# Side-chain substitutions in a minibinder against a Legionella DUF1845 protein

The target was a DUF1845 domain-containing protein from Legionella, possibly a single domain of it.

Target sequence: MKAEITLNLRTREVYKLFERKINNDTLFIKAILHKFNKIRSSACRHTNTSKSLLDSMEHQFVQGIKVFTHETTRYEQLLYKKSEFNQKKIDFTAQFHPSILITNHLGILLVNFIDCYDKLVATIKLLHLAGCFSSDSDYYFHIKNIQKTANKVLSNVLVEPLRKS

Starting minibinder, 72 residues: SEEEEYLREMRIAIEFLLKEGDEGQDEGVANLARKTDNEKIVEIVLYFARKEGNKDVARVAEESLARVRAAQ

Here is the predicted structure of the unmutated complex.
Amino acid sequence: MKAEITLNLRTREVYKLFERKINNDTLFIKAILHKFNKIRSSACRHTNTSKSLLDSMEHQFVQGIKVFTHETTRYEQLLYKKSEFNQKKIDFTAQFHPSILITNHLGILLVNFIDCYDKLVATIKLLHLAGCFSSDSDYYFHIKNIQKTANKVLSNVLVEPLRKS
Amino acid sequence: SEEEEYLREMRIAIEFLLKEGDEGQDEGVANLARKTDNEKIVEIVLYFARKEGNKDVARVAEESLARVRAAQ
Repeated sequence: MKAEITLNLRTREVYKLFERKINNDTLFIKAILHKFNKIRSSACRHTNTSKSLLDSMEHQFVQGIKVFTHETTRYEQLLYKKSEFNQKKIDFTAQFHPSILITNHLGILLVNFIDCYDKLVATIKLLHLAGCFSSDSDYYFHIKNIQKTANKVLSNVLVEPLRKS
Repeated sequence: SEEEEYLREMRIAIEFLLKEGDEGQDEGVANLARKTDNEKIVEIVLYFARKEGNKDVARVAEESLARVRAAQ
């Protein structure tokens, strides 16, 4: 059984995840979803190793969501102090609407993770627009750190060995 | 075979991640090399780390290869 979920993304930086290819014919996002199916199938065989792997993957996504949400809240407090942004409710339009087919709860966690990632990137871009960074380099450093965090979680999924030996 | 397909999938993933050179992705590949007991996986990491000039990941893979071989 498959469900289609459409995301509503504000940033090109996060939307690029849906354009990435691991080779000429395979989208990165599809490779991640394929890996979720393999992890879920292994867990259905009721092996202790497979359940521990499923729990570990869930934990990584939940921790990533918590980090992105916490940082977003912190930066929104800084943005709130800028009266023109507060009064005019300046925000980016959600202009990117990629869809994915999900078959299990890891897919739902992935959607939530990407949404939180996108919101944090958008918040950093608003801070830059509001003049809160001392330079363009300072702004790019923040964006790259967020990307590094997201990419680490996603790469851990992609290279998960599924086998102990 | 099932092992051959598994190694092919891992090779594709490792090559992809190391070619992009993103620090977060490089850390993920290095962590794989540190934790796996599979000599062939460590050899794949080492090969692509050297090919891409990633000295940090290559050093981790060299150390991991010594560890895995010593455990045999």

The target's site comprised a loop from R20 to N23, helical residues F28, K35 and K38, a helical face from Q147 to V159, and the tail ending at S165. It mixed positive charges with hydrophobic patches.

All structures and binding outcomes came from computation, not experiment. Each round was compared with the baseline, the best design up to that point.

## Round 1: M10Q

Binder M10, in helix 1, rested against target V159. Scoring M10Q suggested much better binding. Glutamine hydrogen-bonded to target K35 and the V159 backbone, while binder N31 gained a hydrogen bond to target N156. The amide probably satisfied polar groups that methionine could not. The substitution was kept.

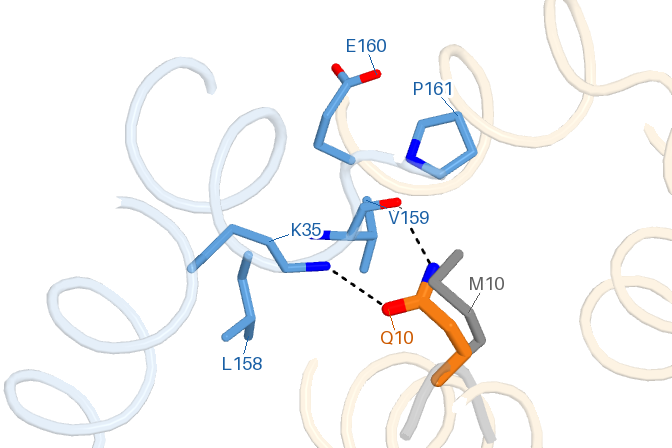
M10Q near target K35 and V159, with the old side chain gray, the new one orange and target residues blue. Each close-up shows one of several predicted models, with close polar atoms joined by dashes; a bond that most other predictions lack is treated as absent in the text.

## Round 2: Q25A and N38Y

Binder Q25, in helix 2, hydrogen-bonded to target R20 and contacted N151; the binder's loop residue N38 grazed target K164. For predicted binding, the pair was highly beneficial. A25 only brushed the target, whereas Y38 lay along target R163, K164 and S165, and binder E3 and Y6 gained tail contacts. Broader aromatic contact, less crowding at position 25, or both may have helped. Both substitutions were kept.

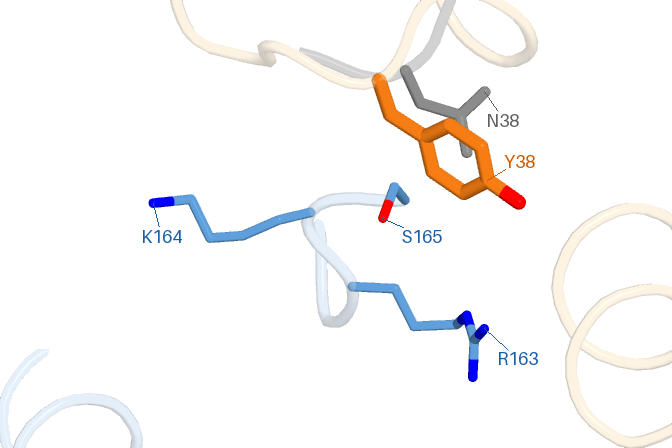
N38Y beside target R163, K164 and S165.

## Round 3: E3Q and E9H

In binder helix 1, E3 touched target R163 and E9 formed a salt bridge with target K38. E3Q with E9H was predicted to give a much poorer binder than the baseline. Neither new residue held a steady contact, and binder Y6 lost its hold on the tail. Removing two negative charges beside a basic surface was the likely cost.

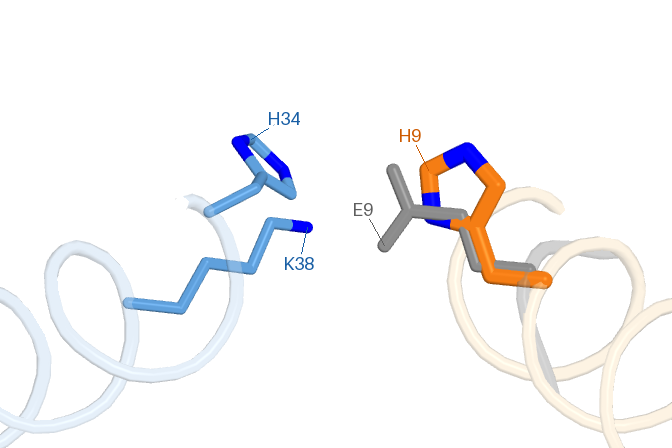
E9H near target H34 and K38.

## Round 4: E20D and D37P

Binder E20, in helix 1, paired with target R20, while the binder's loop residue D37 skimmed target K164. Scoring these substitutions suggested much poorer binding. D20 retained the salt bridge and P37 brushed target S165, but binder E3 and Y6 lost contact with target R163. Proline may have distorted the loop, though its effect was not isolated.

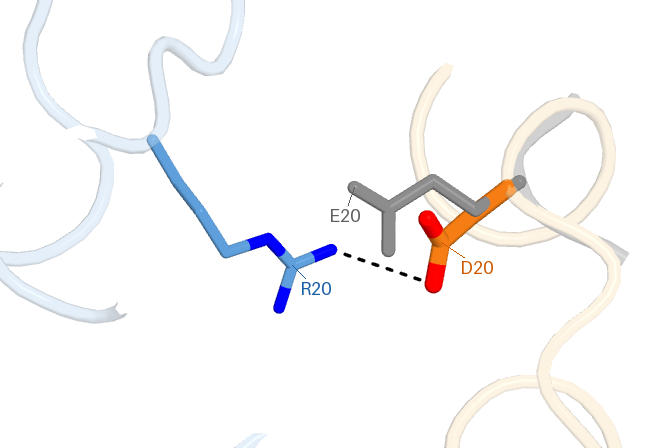
E20D beside target R20.

## Round 5: E23M and E27R

In binder helix 2, E23 formed a salt bridge with target K148, and E27 lay against target K152. For modelled binding, the pair was very harmful. The binder could no longer be placed reliably. Losing two carboxylates and adding a positive charge probably made this helix a poor match for the lysines.

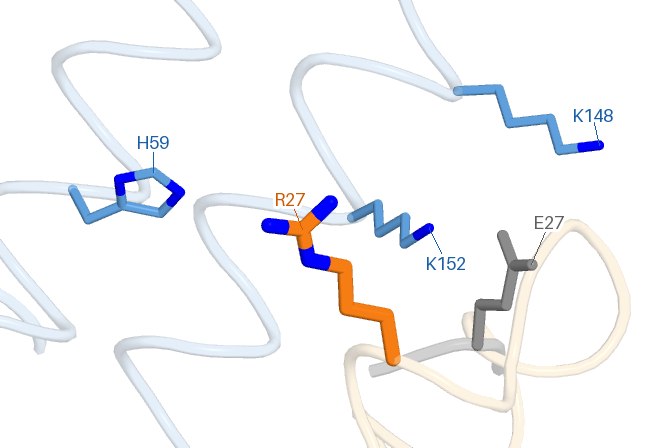
E27R overlaid on the baseline pose, near target K148 and K152.

## Round 6: G24K and A25I

Binder G24 and A25, in helix 2, lightly touched the target around N151 and S155. With G24K and A25I, the design was expected to bind far more poorly than the baseline. No dependable binding arrangement emerged. Larger side chains may have obstructed the helices' close approach, and lysine may have been repelled by target K148 and K152.

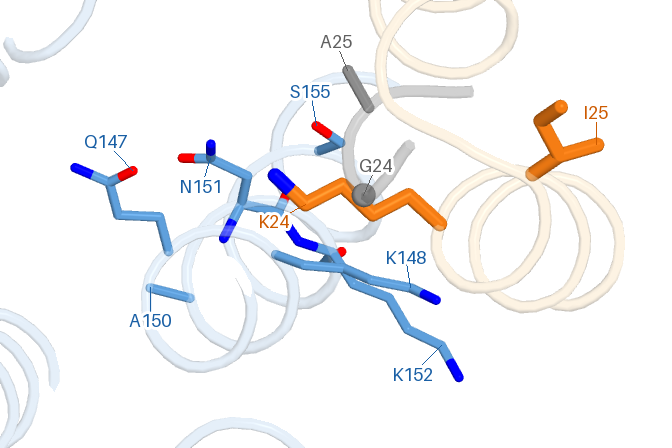
G24K and A25I overlaid on the baseline pose, near target K148, N151, K152 and S155.

## Round 7: Y6E and F16M

In binder helix 1, Y6 contacted target L162 and R163, hydrogen-bonding to the former's backbone; F16 nestled among target R20, K21, I22 and F28. Scoring the pair suggested poorer binding. E6 traded the hydrogen bond for a salt bridge with target R163, and M16 reached only target I22 and F28. The new charge pair apparently could not compensate for two lost rings.

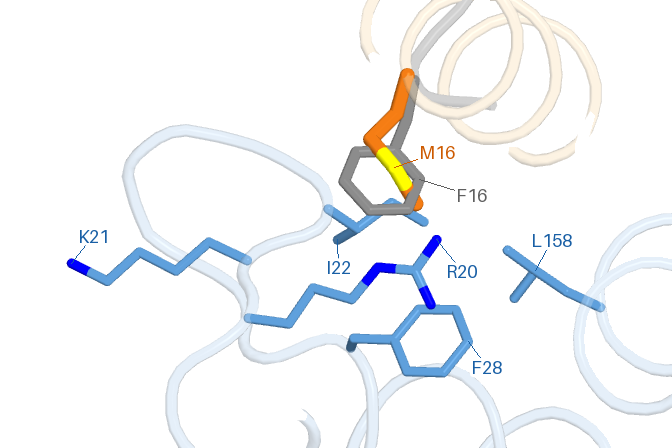
F16M among target R20, K21, I22 and F28.

## Round 8: E23Y

Binder E23 lay against target K148 and paired with its charge. For predicted binding, E23Y was strongly detrimental. The binder shifted, leaving tyrosine in glancing contact with target V159. New salt bridges formed elsewhere, but the original one had probably helped set the binder's position.

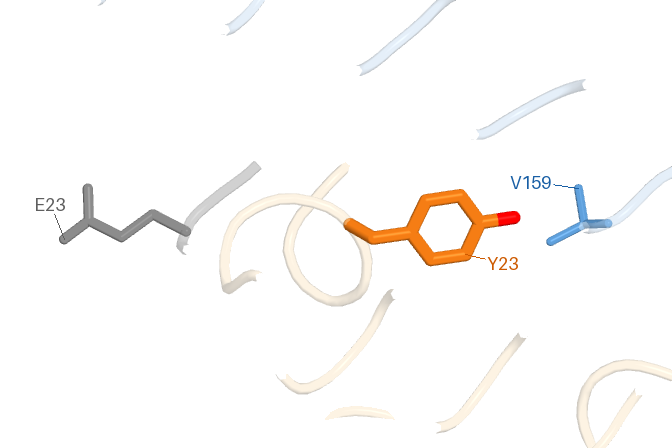
E23Y near target V159, with the earlier binder overlaid on the new pose.

## Round 9: F16I and L32I

Binder F16 spanned the target's R20 loop and F28, while binder L32, in helix 2, met target V159 and P161. The two isoleucines gave a poorer predicted binder than the baseline. I32 additionally reached target N156 and E160, but I16 kept only target I22. The smaller, branched side chain probably covered the loop less well than a ring.

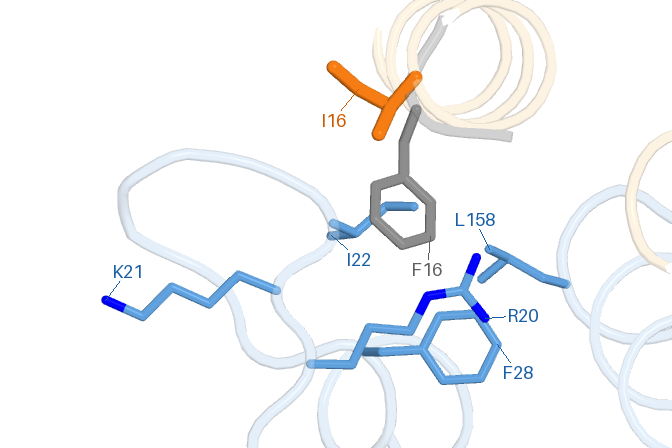
F16I among target R20, K21, I22 and F28.

## Round 10: E9W and A25Q

Binder E9 paired with target K38, and binder A25 grazed target N151 and S155. Scoring E9W with A25Q suggested much weaker binding. The binder's placement became uncertain. Earlier designs had accommodated Q25, so suspicion fell more on the bulky, uncharged tryptophan, although both could have contributed.

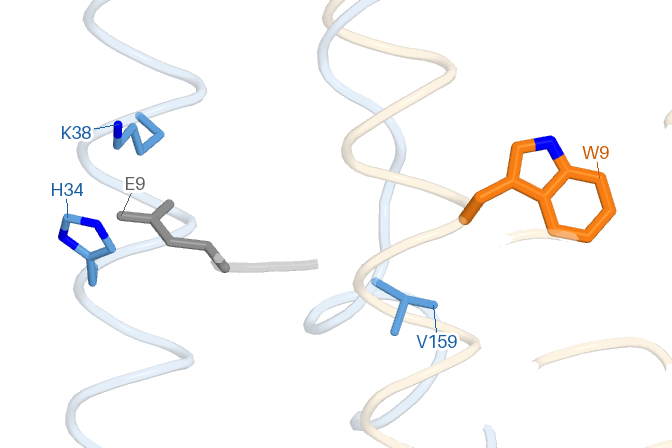
E9W overlaid on the baseline pose, near target H34, K38 and V159.

## Round 11: Q10M

Binder Q10 hydrogen-bonded to target K35 and the V159 backbone. For computed binding, the return to methionine was harmful. M10 merely leaned on target V159, supporting the inference that this position benefited from hydrogen bonding.

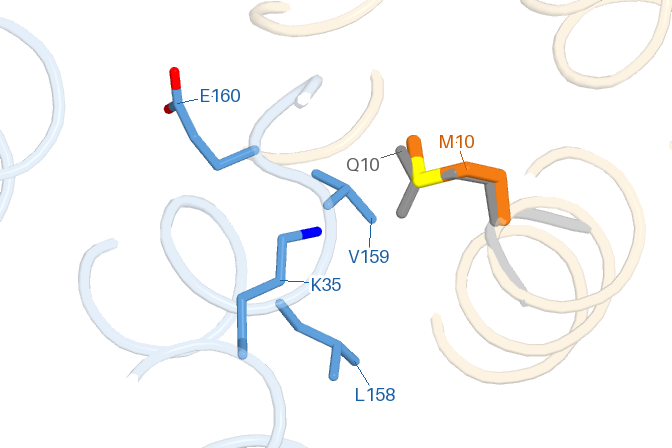
Q10M near target K35 and V159.

## Round 12: F16E

Binder F16 contacted target R20, K21, I22 and F28. F16E was predicted to make a poorer binder than the baseline. Glutamate kept target I22 and hydrogen-bonded to the target's N23 backbone, but formed no salt bridge. Despite its basic residues, this patch seemed to prefer a broad nonpolar surface.

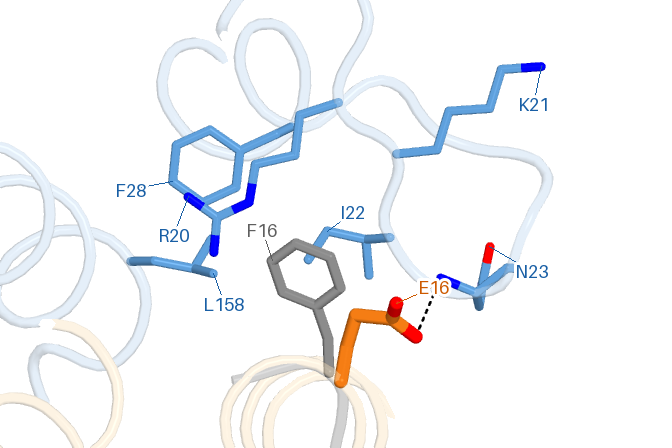
F16E near target R20, K21, I22, N23 and F28.

## Round 13: E20M and F48V

Binder E20 formed a salt bridge with target R20; F48, in binder helix 3, had no stable target contact. Scoring the pair suggested better binding. M20 only brushed target R20 and N151, and V48 did not engage the target. The backbone of binder G24 gained a hydrogen bond to target S155, while binder Q10 lost its bond to target K35. These contacts did not clearly explain the gain. Both substitutions were kept.

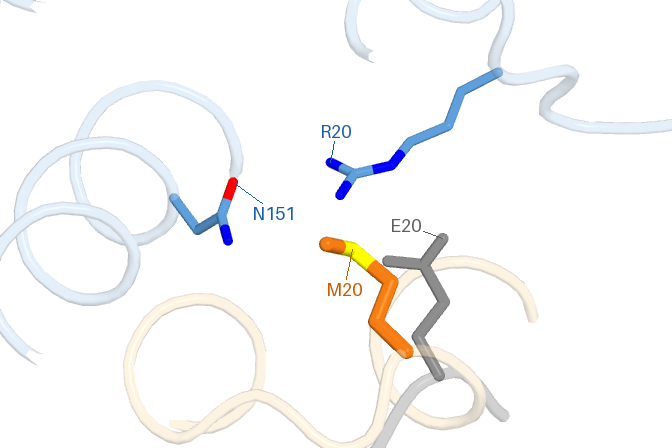
E20M near target R20 and N151.

## Round 14: A25T

Binder A25 sat lightly against target N151, K152 and S155. For predicted binding, A25T was very harmful. No reliable complex was obtained. Threonine branches close to the backbone and may have crowded the target or weakened binder helix 2.

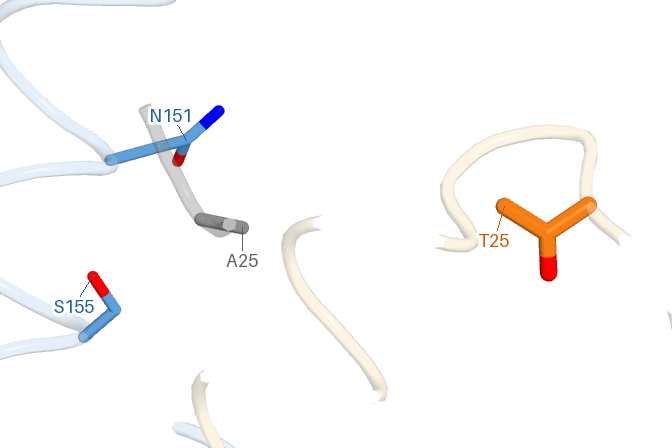
A25T overlaid on the baseline pose, near target N151 and S155.

## Round 15: A13V and D22W

Binder A13, in helix 1, fitted against target L158, and the binder's loop residue D22 hydrogen-bonded to target N151. A13V with D22W was expected to give a far poorer binder than the baseline. The modelled pose was unreliable. Added bulk at either position, or loss of the hydrogen bond, could have been responsible.

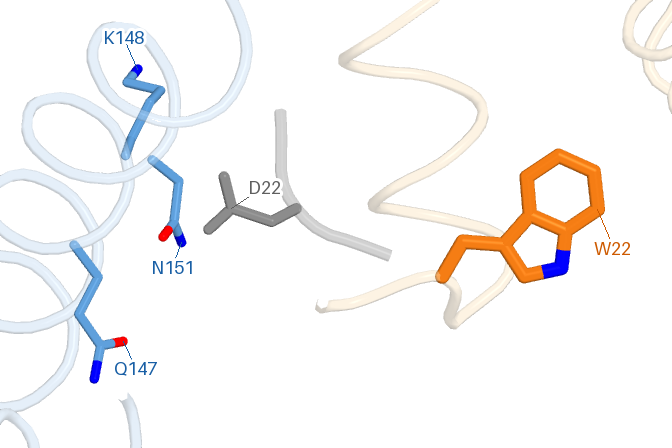
D22W overlaid on the baseline pose, near target Q147, K148 and N151.

## Round 16: E9H

Binder E9, still paired with target K38, was this time changed alone. Scoring E9H suggested poorer binding. Histidine made no lasting contact, and binder Y6, K35 and Y38 each lost a tail interaction. Being mostly neutral, histidine probably could not replace the carboxylate's attraction to lysine.

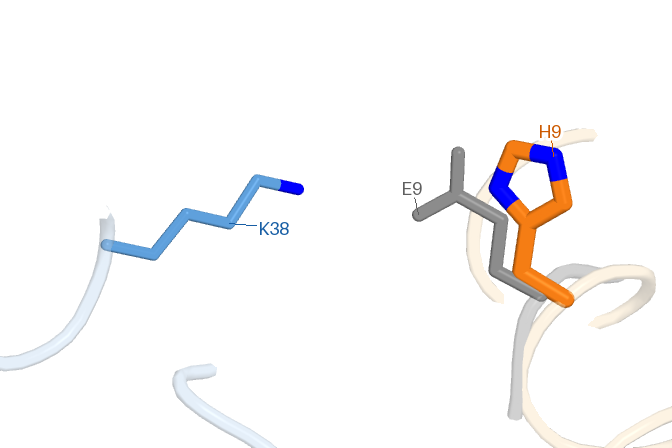
E9H beside target K38.

## The resulting design

The best design came from round 13 and carried M10Q, E20M, Q25A, N38Y and F48V. It was predicted to bind far better than the start, with a confidently modelled interface.

Final sequence: SEEEEYLREQRIAIEFLLKMGDEGADEGVANLARKTDYEKIVEIVLYVARKEGNKDVARVAEESLARVRAAQ

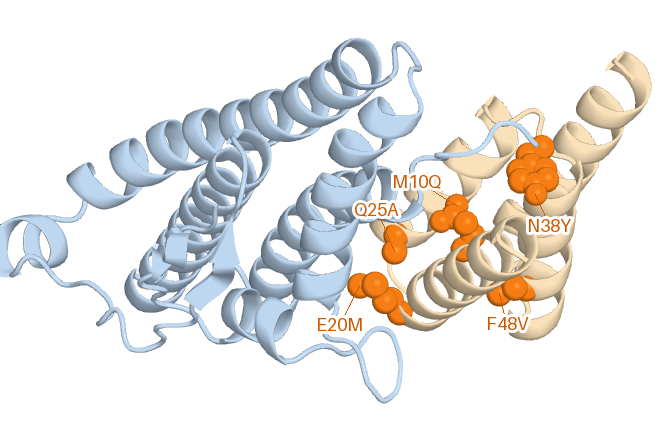
The final complex, with the target pale blue, the binder pale orange and side chains that differ from the start as orange spheres.

## What this target wanted from a binder

The predictions favored glutamates at binder positions 9 and 23, facing target K38 and K148; glutamine at 10, bonding to the target's V159 backbone; and phenylalanine at 16, covering the target's R20 loop and F28. Single substitutions supported each preference, as well as alanine over threonine at 25.

Paired substitutions pointed less firmly to small residues at binder positions 13 and 24, aspartate at 22, glutamate at 27, and tyrosines at 6 and 38 along the target's tail. The salt bridge from binder position 20 appeared dispensable, at least alongside F48V.

The predictions argued against removing the acids opposite target K38 and K148, replacing the ring at binder position 16, or adding bulk where binder helix 2 approached target N151 and S155.